Fitting an antibody to an acidic patch on a DUF2949 protein

An acidic surface with exposed hydrophobic side chains poses a double problem. Its carboxylates need polar partners when they lose their water, while the greasy groups between them need close nonpolar cover. This site, on a DUF2949 domain-containing protein from Cyanobacteriota, spread that mixture over helices and the C-terminal tail.

Target sequence: MRAPTQNELIRFIDQEIDISPDSLAMAIRQSQTSLGSLPMILWQYGLVNLNQLEKIFVWLEDFDTI

Starting antibody Fv: VH: QVQLVESGGGVVQPGRSLRLSCAASGFTVSLYKMHWVRQAPGKGLEWVAVIKPDGDEKYYADSVKGRFTISRDNSKNTLYLQMNSLRAEDTAVYYCARILRASSLVSDVENIWGQGTMVTVSS VL: DIQMTQSPSTLSASVGDRVTITCRASQSVSNYLAWYQQKPGKAPKLLIYKASSLQSGVPLRFSGSGSGTEFTLTISSLQPDDFATYYCQQDYSLLTFGQGTKVEIK

Computed backbone of the complex, before any changes:
């Protein structure tokens, strides 16, 4: 069982979360210059609401389980 | 908004093959772990197979291993179950499902089941 | 494979009764245990996930408890709509269901 790659996470957010491409691109850049994870950066910058954040974490928890 | 629809069930003789389809709408099927679950008439639920989002990794119940193949066509957003060497004990309603460890209508994250498609294997 | 054993297999009860259904796993499944309700001709409906979390839209009379190997679904005051078959399901390793508990009118 493995965690998703950053690219897999970006694909999920792009396809399953209603967020602008510009907002996602900004959060990705910020994740490369800070210690925060991409979902927490999205939350901290107000780019996702609590329901969207929960969706990301539910997907992360279920990823690669068997 | 989100929906799963099974098709391809029918009556077949033992030893024959059948392919079930599960069309997904409202979400991208390749991003989620997807299952087939069956239920023989008057009996309980039996898990059949799973396909993982990270490509080709697939797992099967012992009762179907070697005979059934789960697959996915991402361009059609569709899940499949290829059933070979069918036996009378494979007679069941077959459901496709998205089953997650957590679920919530409020966060738009919920388990989704199709309506099921009936497979009858008899002489 | 992790085996899930429900008890009882059949339960006769009256409206207003407190109903308890148990589920035992052959090895620990942590809290990765769900409860479903199923009525004839319909797909299963999720009631409880992660052992004790109530699915949105499910009446408060339903509750779940337990962890590891032993789990309980409780209906505090049985209603006419609750006559159905109930399944536990683990998803700690692969996915397996209990054999089901049919709740019938007494």
């Amino acid at each position: 069982m493995r965690a998703p790659t950053q690219n897999e996470l970006i694909r999920f957010i792009d396809q399953e979360i209603d967020i602008s491409p510009d907002s996602l691109a900004m959060a990705i850049r910020q994740s490369q210059t800070s210690l925060g994870s991409l979902p927490m950066i999205l939350w901290q910058y107000g780019l996702v609401n609590l329901n969207q954040l929960e969706k990301i974490f539910v997907w992360l928890e279920d990823f690669d389980t068997i | 908004q989100v929906q799963l629809v099974e098709s391809g069930g029918g009556v077949v003789q033992p030893g024959r093959s059948l392919r079930l389809s599960c069309a997904a709408s409202g979400f991208t099927v390749s991003l989620y772990k997807m299952h087939w679950v069956r239920q023989a008439p008057g009996k309980g639920l039996e898990w059949v197979a799973v396909i993982k989002p990270d490509g080709d990794e697939k797992y099967y119940a012992d009762s179907v291993k070697g005979r059934f193949t789960i697959s996915r066509d991402n361009s059609k957003n569709t899940l499949y179950l290829q059933m070979n060497s069918l036996r009378a004990e494979d007679t069941a309603v077959y459901y496709c499902a998205r089953i997650l460890r957590a679920s919530s209508l409020v966060s738009d994250v919920e388990n989704i089941w199709g309506q099921g498609t009936m497979v009858t294997v008899s002489s | 494979d992790i085996q899930m054993t429900q008890s009882p297999s059949t339960l006769s009860a009256s409206v207003g009764d407190r109903v308890t259904i148990t589920c035992r796993a052959s090895q620990s499944v942590s809290n990765y245990l769900a409860w479903y309700q199923q009525k004839p001709g319909k797909a299963p409906k999720l009631l409880i996930y992660k052992a004790s979390s109530l699915q949105s839209g499910v009446p408060l009379r339903f509750s779940g408890s337990g962890s590891g190997t032993e789990f309980t679904l409780t209906i505090s005051s049985l209603q006419p709509d609750d006559f159905a078959t109930y399944y536990c399901q683990q998803d700690y390793s692969l996915l397996t269901f209990g054999q089901g508990t049919k709740v019938e009118i007494k």

The structures and binding outcomes here were predicted by a model, and none was measured. H: and L: mark the antibody's heavy and light chains, numbered sequentially along each, and unprefixed residues belong to the target. A script chose the swaps, and each design was built on and compared with the best so far, called the reference.

The first design combined H:Lys33→Gln, H:Ile99→Asn and H:Val106→Ser. The lysine in CDR-H1 had a salt bridge to Asp62 and a hydrogen bond to Thr65, while the CDR-H3 isoleucine and valine grazed Asp62 and Asn51, respectively. The design was far inferior by the score, and the model could not place it reliably. Glutamine cannot form a salt bridge, a plausible cause, though the other swaps may have contributed.

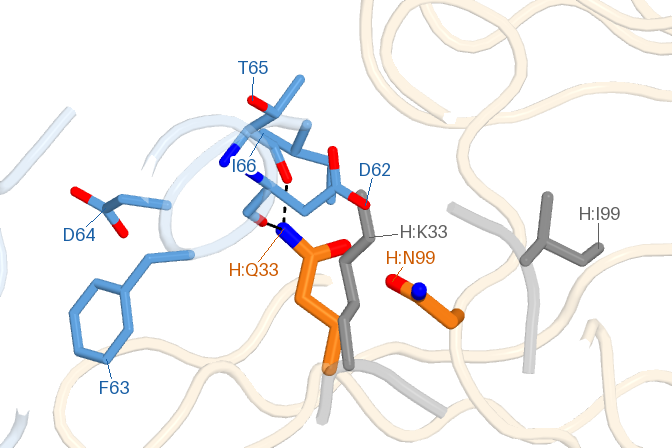
H:Lys33→Gln and H:Ile99→Asn near Asp62 through Ile66, with old side chains in gray, new ones in orange and target residues in blue. Only one of the repeated predictions is pictured each time, with dashes for its possible hydrogen bonds; a bond that most other predictions lack is treated as absent in the text.

Next came H:Leu31→Phe, H:Asp108→Asn and L:Ser93→Arg. The leucine lay against Arg11, Phe12, Gln15 and Glu16, the aspartate paired with Lys55, and the serine brushed Ile66. The modelled interaction got stronger, making this the reference. Phenylalanine kept the leucine's partners and its backbone hydrogen bond to Trp59, asparagine gave up the salt bridge, and arginine still only brushed Ile66. A broader ring and a more positive binder could both suit this surface, but their effects could not be separated.

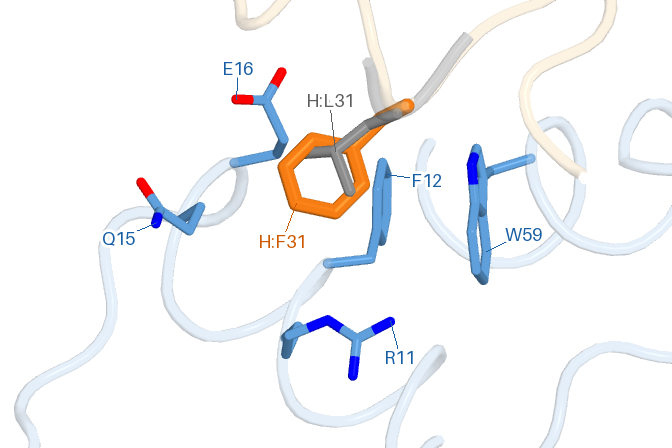
H:Leu31→Phe beside Arg11, Phe12, Gln15, Glu16 and Trp59.

H:Arg101→Tyr and H:Val106→Asn altered CDR-H3, where the arginine rested on Thr65 and the valine now met Glu54 and Val58. The predicted effect was negative. Tyrosine leaned on Asp62 instead, asparagine kept the valine's neighbors, and the H:Lys33 salt bridge disappeared, as did a backbone hydrogen bond from L:Leu94 to Ile66. The hold on the tail seemed to have loosened.

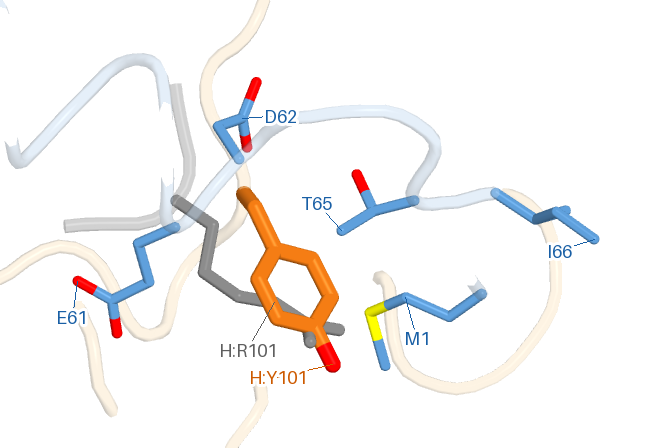
H:Arg101→Tyr with Met1, Glu61, Asp62, Thr65 and Ile66.

Another design joined H:Leu100→Tyr, L:Tyr92→Gln and L:Leu94→Ile. The heavy-chain leucine covered Val58 and Asp62; in CDR-L3, the tyrosine skimmed Ile66 and the leucine sat against it. The score was essentially level, so the reference stayed. The new tyrosine covered the same residues, glutamine made no steady contact, and isoleucine kept the packing without the backbone bond. H:Lys33 gained a hydrogen bond to Ile66, perhaps compensating.

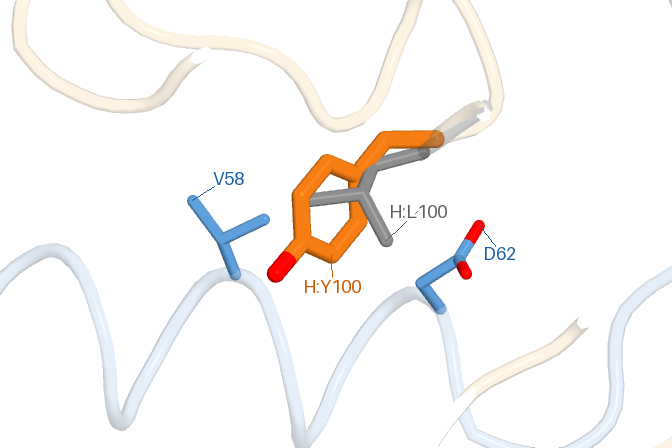
H:Leu100→Tyr next to Val58 and Asp62.

H:Val109→Ile changed a CDR-H3 residue that had no steady target contact in the reference. This design was superior by the score and became the reference. Isoleucine just reached Val58, so its extra carbon may have extended the nonpolar cover on that helix.

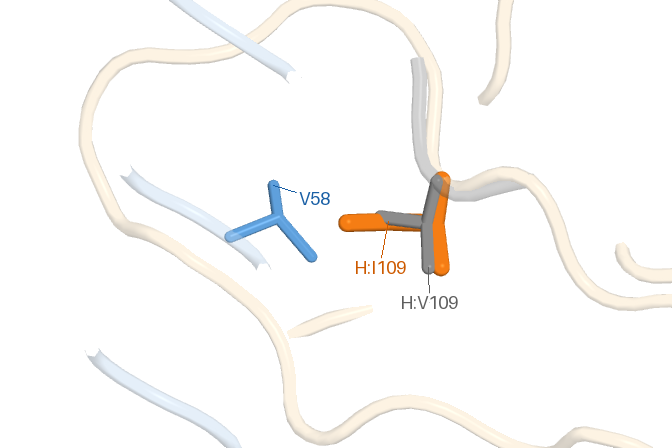
H:Val109→Ile near Val58.

H:Lys33→Phe, H:Leu100→Arg and L:Tyr92→Phe followed. The lysine engaged Asp62 and Thr65, the leucine covered Val58 and Asp62, and the tyrosine lightly met Ile66. The predicted effect was strongly negative, with no trustworthy pose. An uncharged ring beside Asp62 and a charge over Val58 were both plausible mismatches.

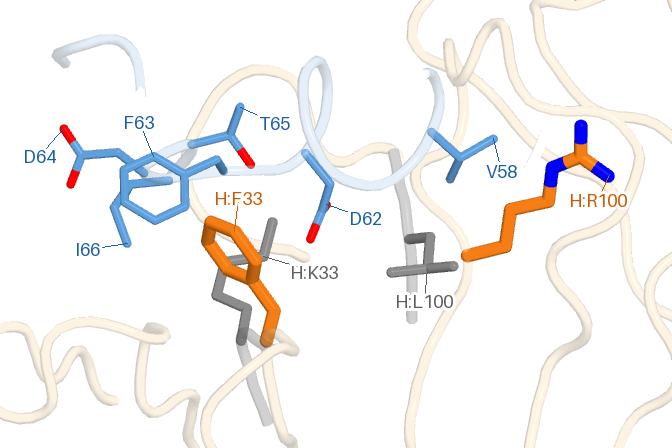
H:Lys33→Phe and H:Leu100→Arg laid onto the earlier design's pose, with Val58 and Asp62 through Ile66.

H:Arg101→Gln was tested alone, replacing the residue that lay on Thr65 and hydrogen-bonded through its backbone to Asp62. The modelled interaction got much weaker. Both contacts survived, so they did not explain the drop. Glutamine, like the earlier tyrosine, removed a positive charge near the acidic tail, which may matter even without a salt bridge.

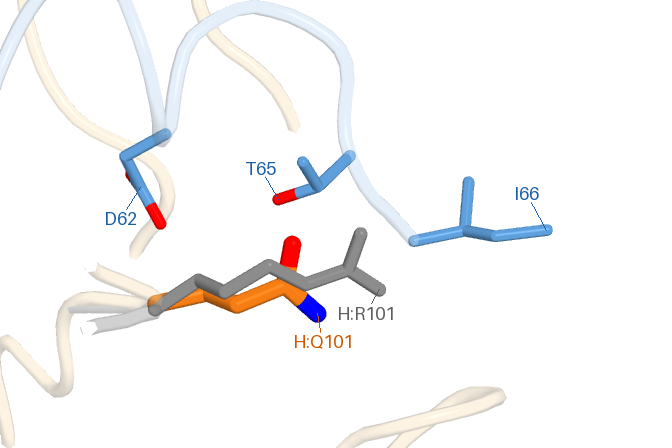
H:Arg101→Gln with Asp62, Thr65 and Ile66.

In CDR-H2, H:Tyr59→Pro replaced a ring that rested on Ile66. The predicted effect was neutral, and the swap was not kept. Proline also touched Ile66, suggesting that a modest nonpolar contact sufficed there.

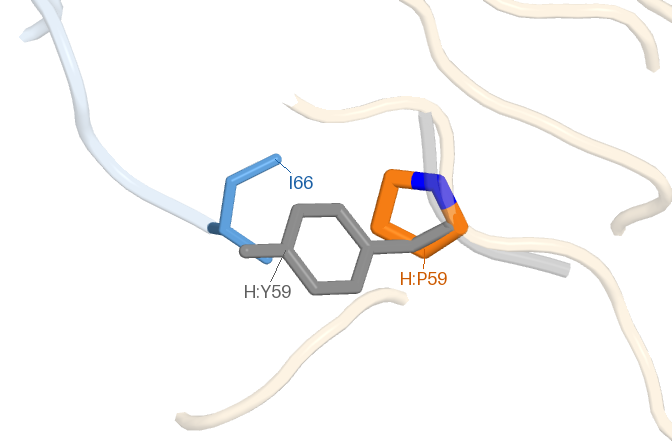
H:Tyr59→Pro beside Ile66.

H:Phe31→His and H:Tyr32→His came with H:Ile109→Leu. The phenylalanine lay along the helix from Arg11 to Glu16, the tyrosine met Phe12 and Trp59, and the isoleucine grazed Val58. The result was markedly inferior by the score. Both histidines hydrogen-bonded to Glu16, but H:His32 no longer covered Phe12 and Trp59. Leucine settled on Val58 while H:Val106 left it. The new polar bonds probably could not repay the lost hydrophobic cover.

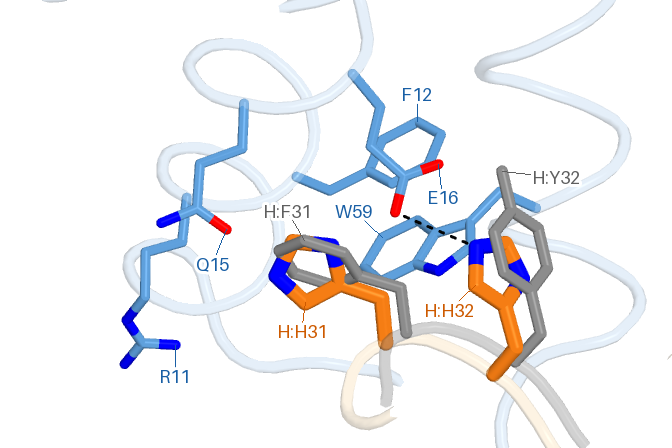
H:Phe31→His and H:Tyr32→His with Arg11, Phe12, Gln15, Glu16 and Trp59.

At the end of CDR-H3 came H:Glu110→Ser and H:Asn111→Tyr. The glutamate had only fleeting contact with Asn51 and Lys55, and the asparagine had no steady partner. The predicted effect was positive, and both swaps entered the reference. Neither new residue touched the target consistently, although H:Tyr32 gained packing against Glu16. Less negative charge or a better-supported loop might explain a gain that the contacts left unclear.

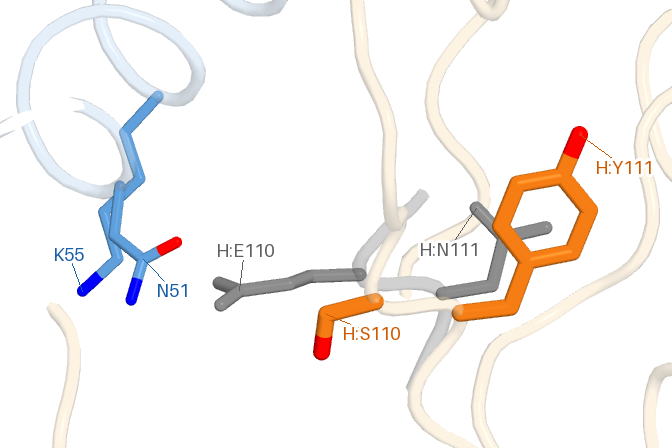
H:Glu110→Ser and H:Asn111→Tyr near Asn51 and Lys55.

H:Ile99→Leu exchanged isomers at a position that only grazed Asp62. The modelled interaction became far weaker. Leucine grazed Asp62 too, but H:Val106 and H:Ile109 both lost their packing on Val58. Isoleucine's branch near the backbone may have helped hold CDR-H3 in shape.

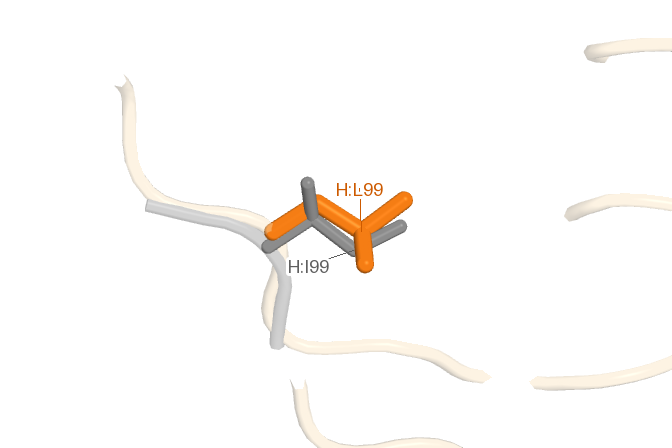
H:Ile99→Leu, with no target residue close enough to be drawn.

The same H:Ile99→Leu swap was then combined with H:Tyr32→Trp and L:Leu95→Ile. The tyrosine covered Phe12 and Trp59 and hydrogen-bonded to Glu16, while the light-chain leucine had no steady contact. This was inferior by the score, though less so than H:Ile99→Leu alone. Tryptophan kept the aromatic partners and reached Lys55 but lost Glu16. H:Val106 again left Val58, and H:Ser107 lost its hydrogen bonds to Glu54. One or both added swaps apparently offset some of the damage.

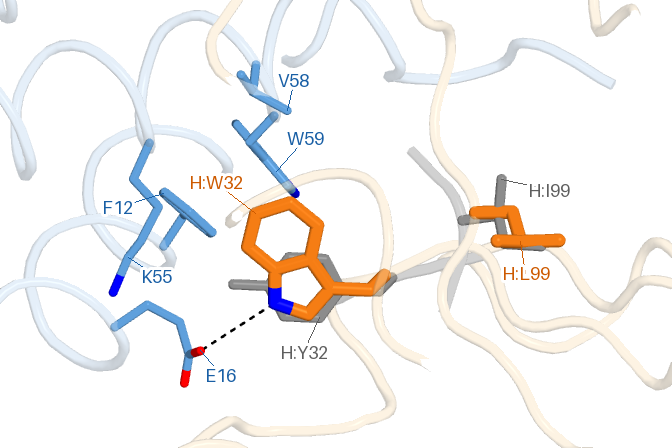
H:Tyr32→Trp and H:Ile99→Leu with Phe12, Glu16, Lys55, Val58 and Trp59.

H:Val29→Leu accompanied two reversions, H:Phe31→Leu and H:Ile109→Val. The valine had no regular target partner, the phenylalanine lay on the Arg11 helix, and the isoleucine by now pressed on Val58. The modelled interaction got weaker. H:Leu29 made no steady contact, H:Leu31 kept the ring's partners, and H:Val109 fell short of Val58. That loss fitted the earlier gain from isoleucine, though the other swaps may have shared the cost.

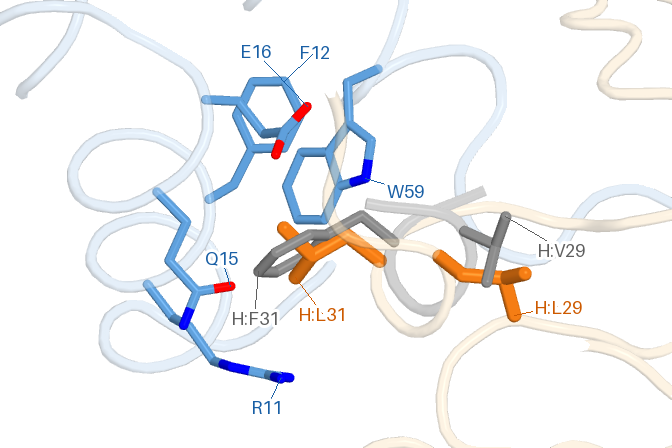
H:Phe31→Leu and H:Val29→Leu with Arg11, Phe12, Gln15, Glu16 and Trp59.

H:Tyr32→Val, H:Lys33→His and H:Leu100→Glu changed the residues facing Phe12 and Trp59, Asp62 and Thr65, and Val58 and Asp62, respectively. The predicted effect was severely negative, and no dependable pose emerged. Valine offers less cover, histidine is mostly uncharged, and glutamate would put an acid beside Asp62. Any of these could have been responsible.

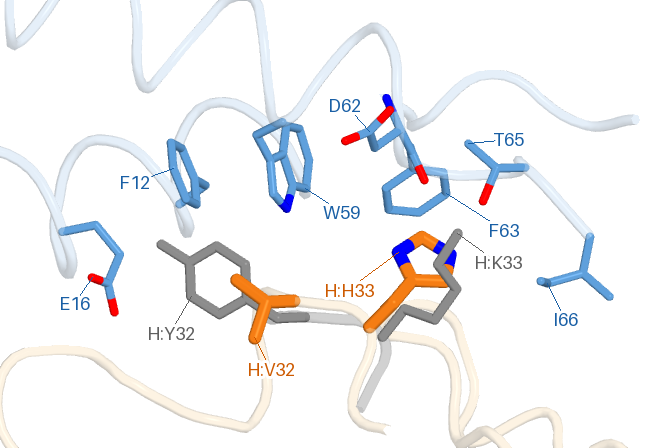
H:Lys33→His and H:Tyr32→Val with Phe12, Glu16, Trp59, Asp62, Phe63, Thr65 and Ile66.

Another combination was H:Ala102→Tyr, H:Asn108→Met and L:Leu94→His. The alanine and asparagine skimmed Glu61 and Glu54, respectively, and the leucine held Ile66. It proved far inferior by the score. Tyrosine reached Val58, methionine lay against Glu54 and Lys55, and histidine kept the leucine's contacts. Packing was lost between H:Tyr32 and Glu16 and between L:Arg93 and Ile66, but the contacts offered no clear reason for so large a drop.

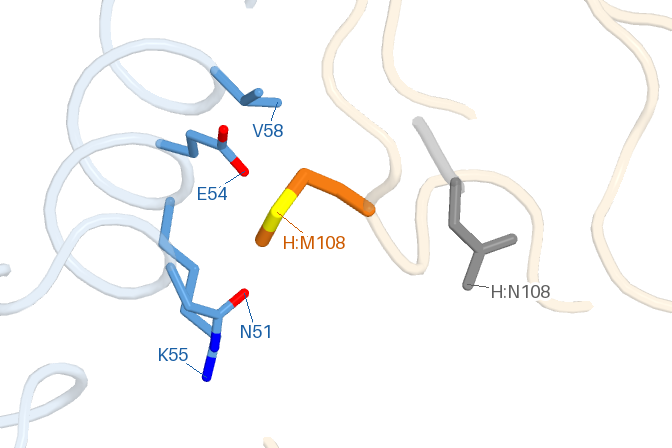
H:Asn108→Met with Asn51, Glu54, Lys55 and Val58, the old binder laid onto the new pose.

H:Tyr32→Lys was tried with H:Ser107→Tyr and L:Arg93→Ser. The tyrosine spanned Phe12, Glu16 and Trp59, the serine hydrogen-bonded to Glu54, and the arginine now rested on Ile66. The modelled interaction got much weaker. The pose shifted: lysine merely brushed Asp62, H:Tyr107 kept only a backbone bond to Glu54, and L:Ser93 hardly reached Ile66. H:Thr28 and H:Phe31 also lost their hydrogen bonds. Removing the ring at H:32 may have unseated CDR-H1.

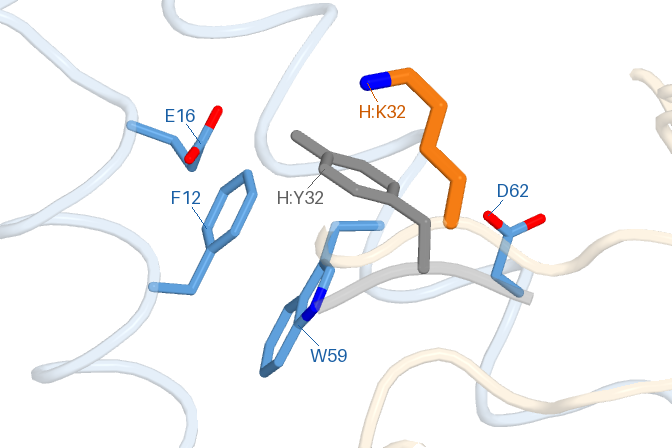
H:Tyr32→Lys with Phe12, Glu16, Trp59 and Asp62.

The best design overall carried H:Leu31→Phe, H:Asp108→Asn, H:Val109→Ile, H:Glu110→Ser, H:Asn111→Tyr and L:Ser93→Arg. It was far superior to the start by the score, with a confidently predicted interface.

Final sequence: VH: QVQLVESGGGVVQPGRSLRLSCAASGFTVSFYKMHWVRQAPGKGLEWVAVIKPDGDEKYYADSVKGRFTISRDNSKNTLYLQMNSLRAEDTAVYYCARILRASSLVSNISYIWGQGTMVTVSS VL: DIQMTQSPSTLSASVGDRVTITCRASQSVSNYLAWYQQKPGKAPKLLIYKASSLQSGVPLRFSGSGSGTEFTLTISSLQPDDFATYYCQQDYRLLTFGQGTKVEIK

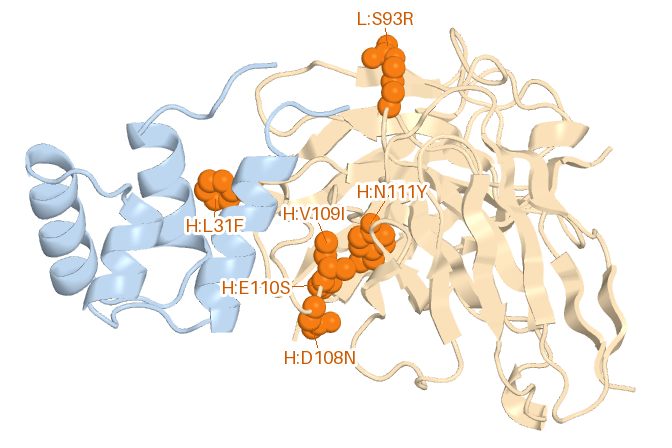
The whole final complex, with the target in pale blue, the binder in pale orange and side chains that differ from the start as orange spheres.

For this target, the predictions favored aromatic cover over Phe12 and Trp59, supplied by H:Phe31 and H:Tyr32, with the tyrosine also bonding to Glu16. Around Val58 they favored nonpolar side chains at H:100, H:106 and especially H:109, where isoleucine beat valine. Near the acidic tail they favored positive charge, most clearly H:Arg101. Every design lacking H:Lys33 also lost its pose, although that residue was never changed alone.

The best model also paired H:Lys52 with Asp64, H:Asp54 with Arg2 and L:Lys50 with Glu61, none of them tested by a swap, while H:Ser107 bonded to Glu54 and L:Leu94 held Ile66. The predictions argued against stripping positive charge from the tail region, trading the CDR-H1 rings for smaller or more polar groups, and disturbing H:Ile99, which mattered despite making almost no contact with the target.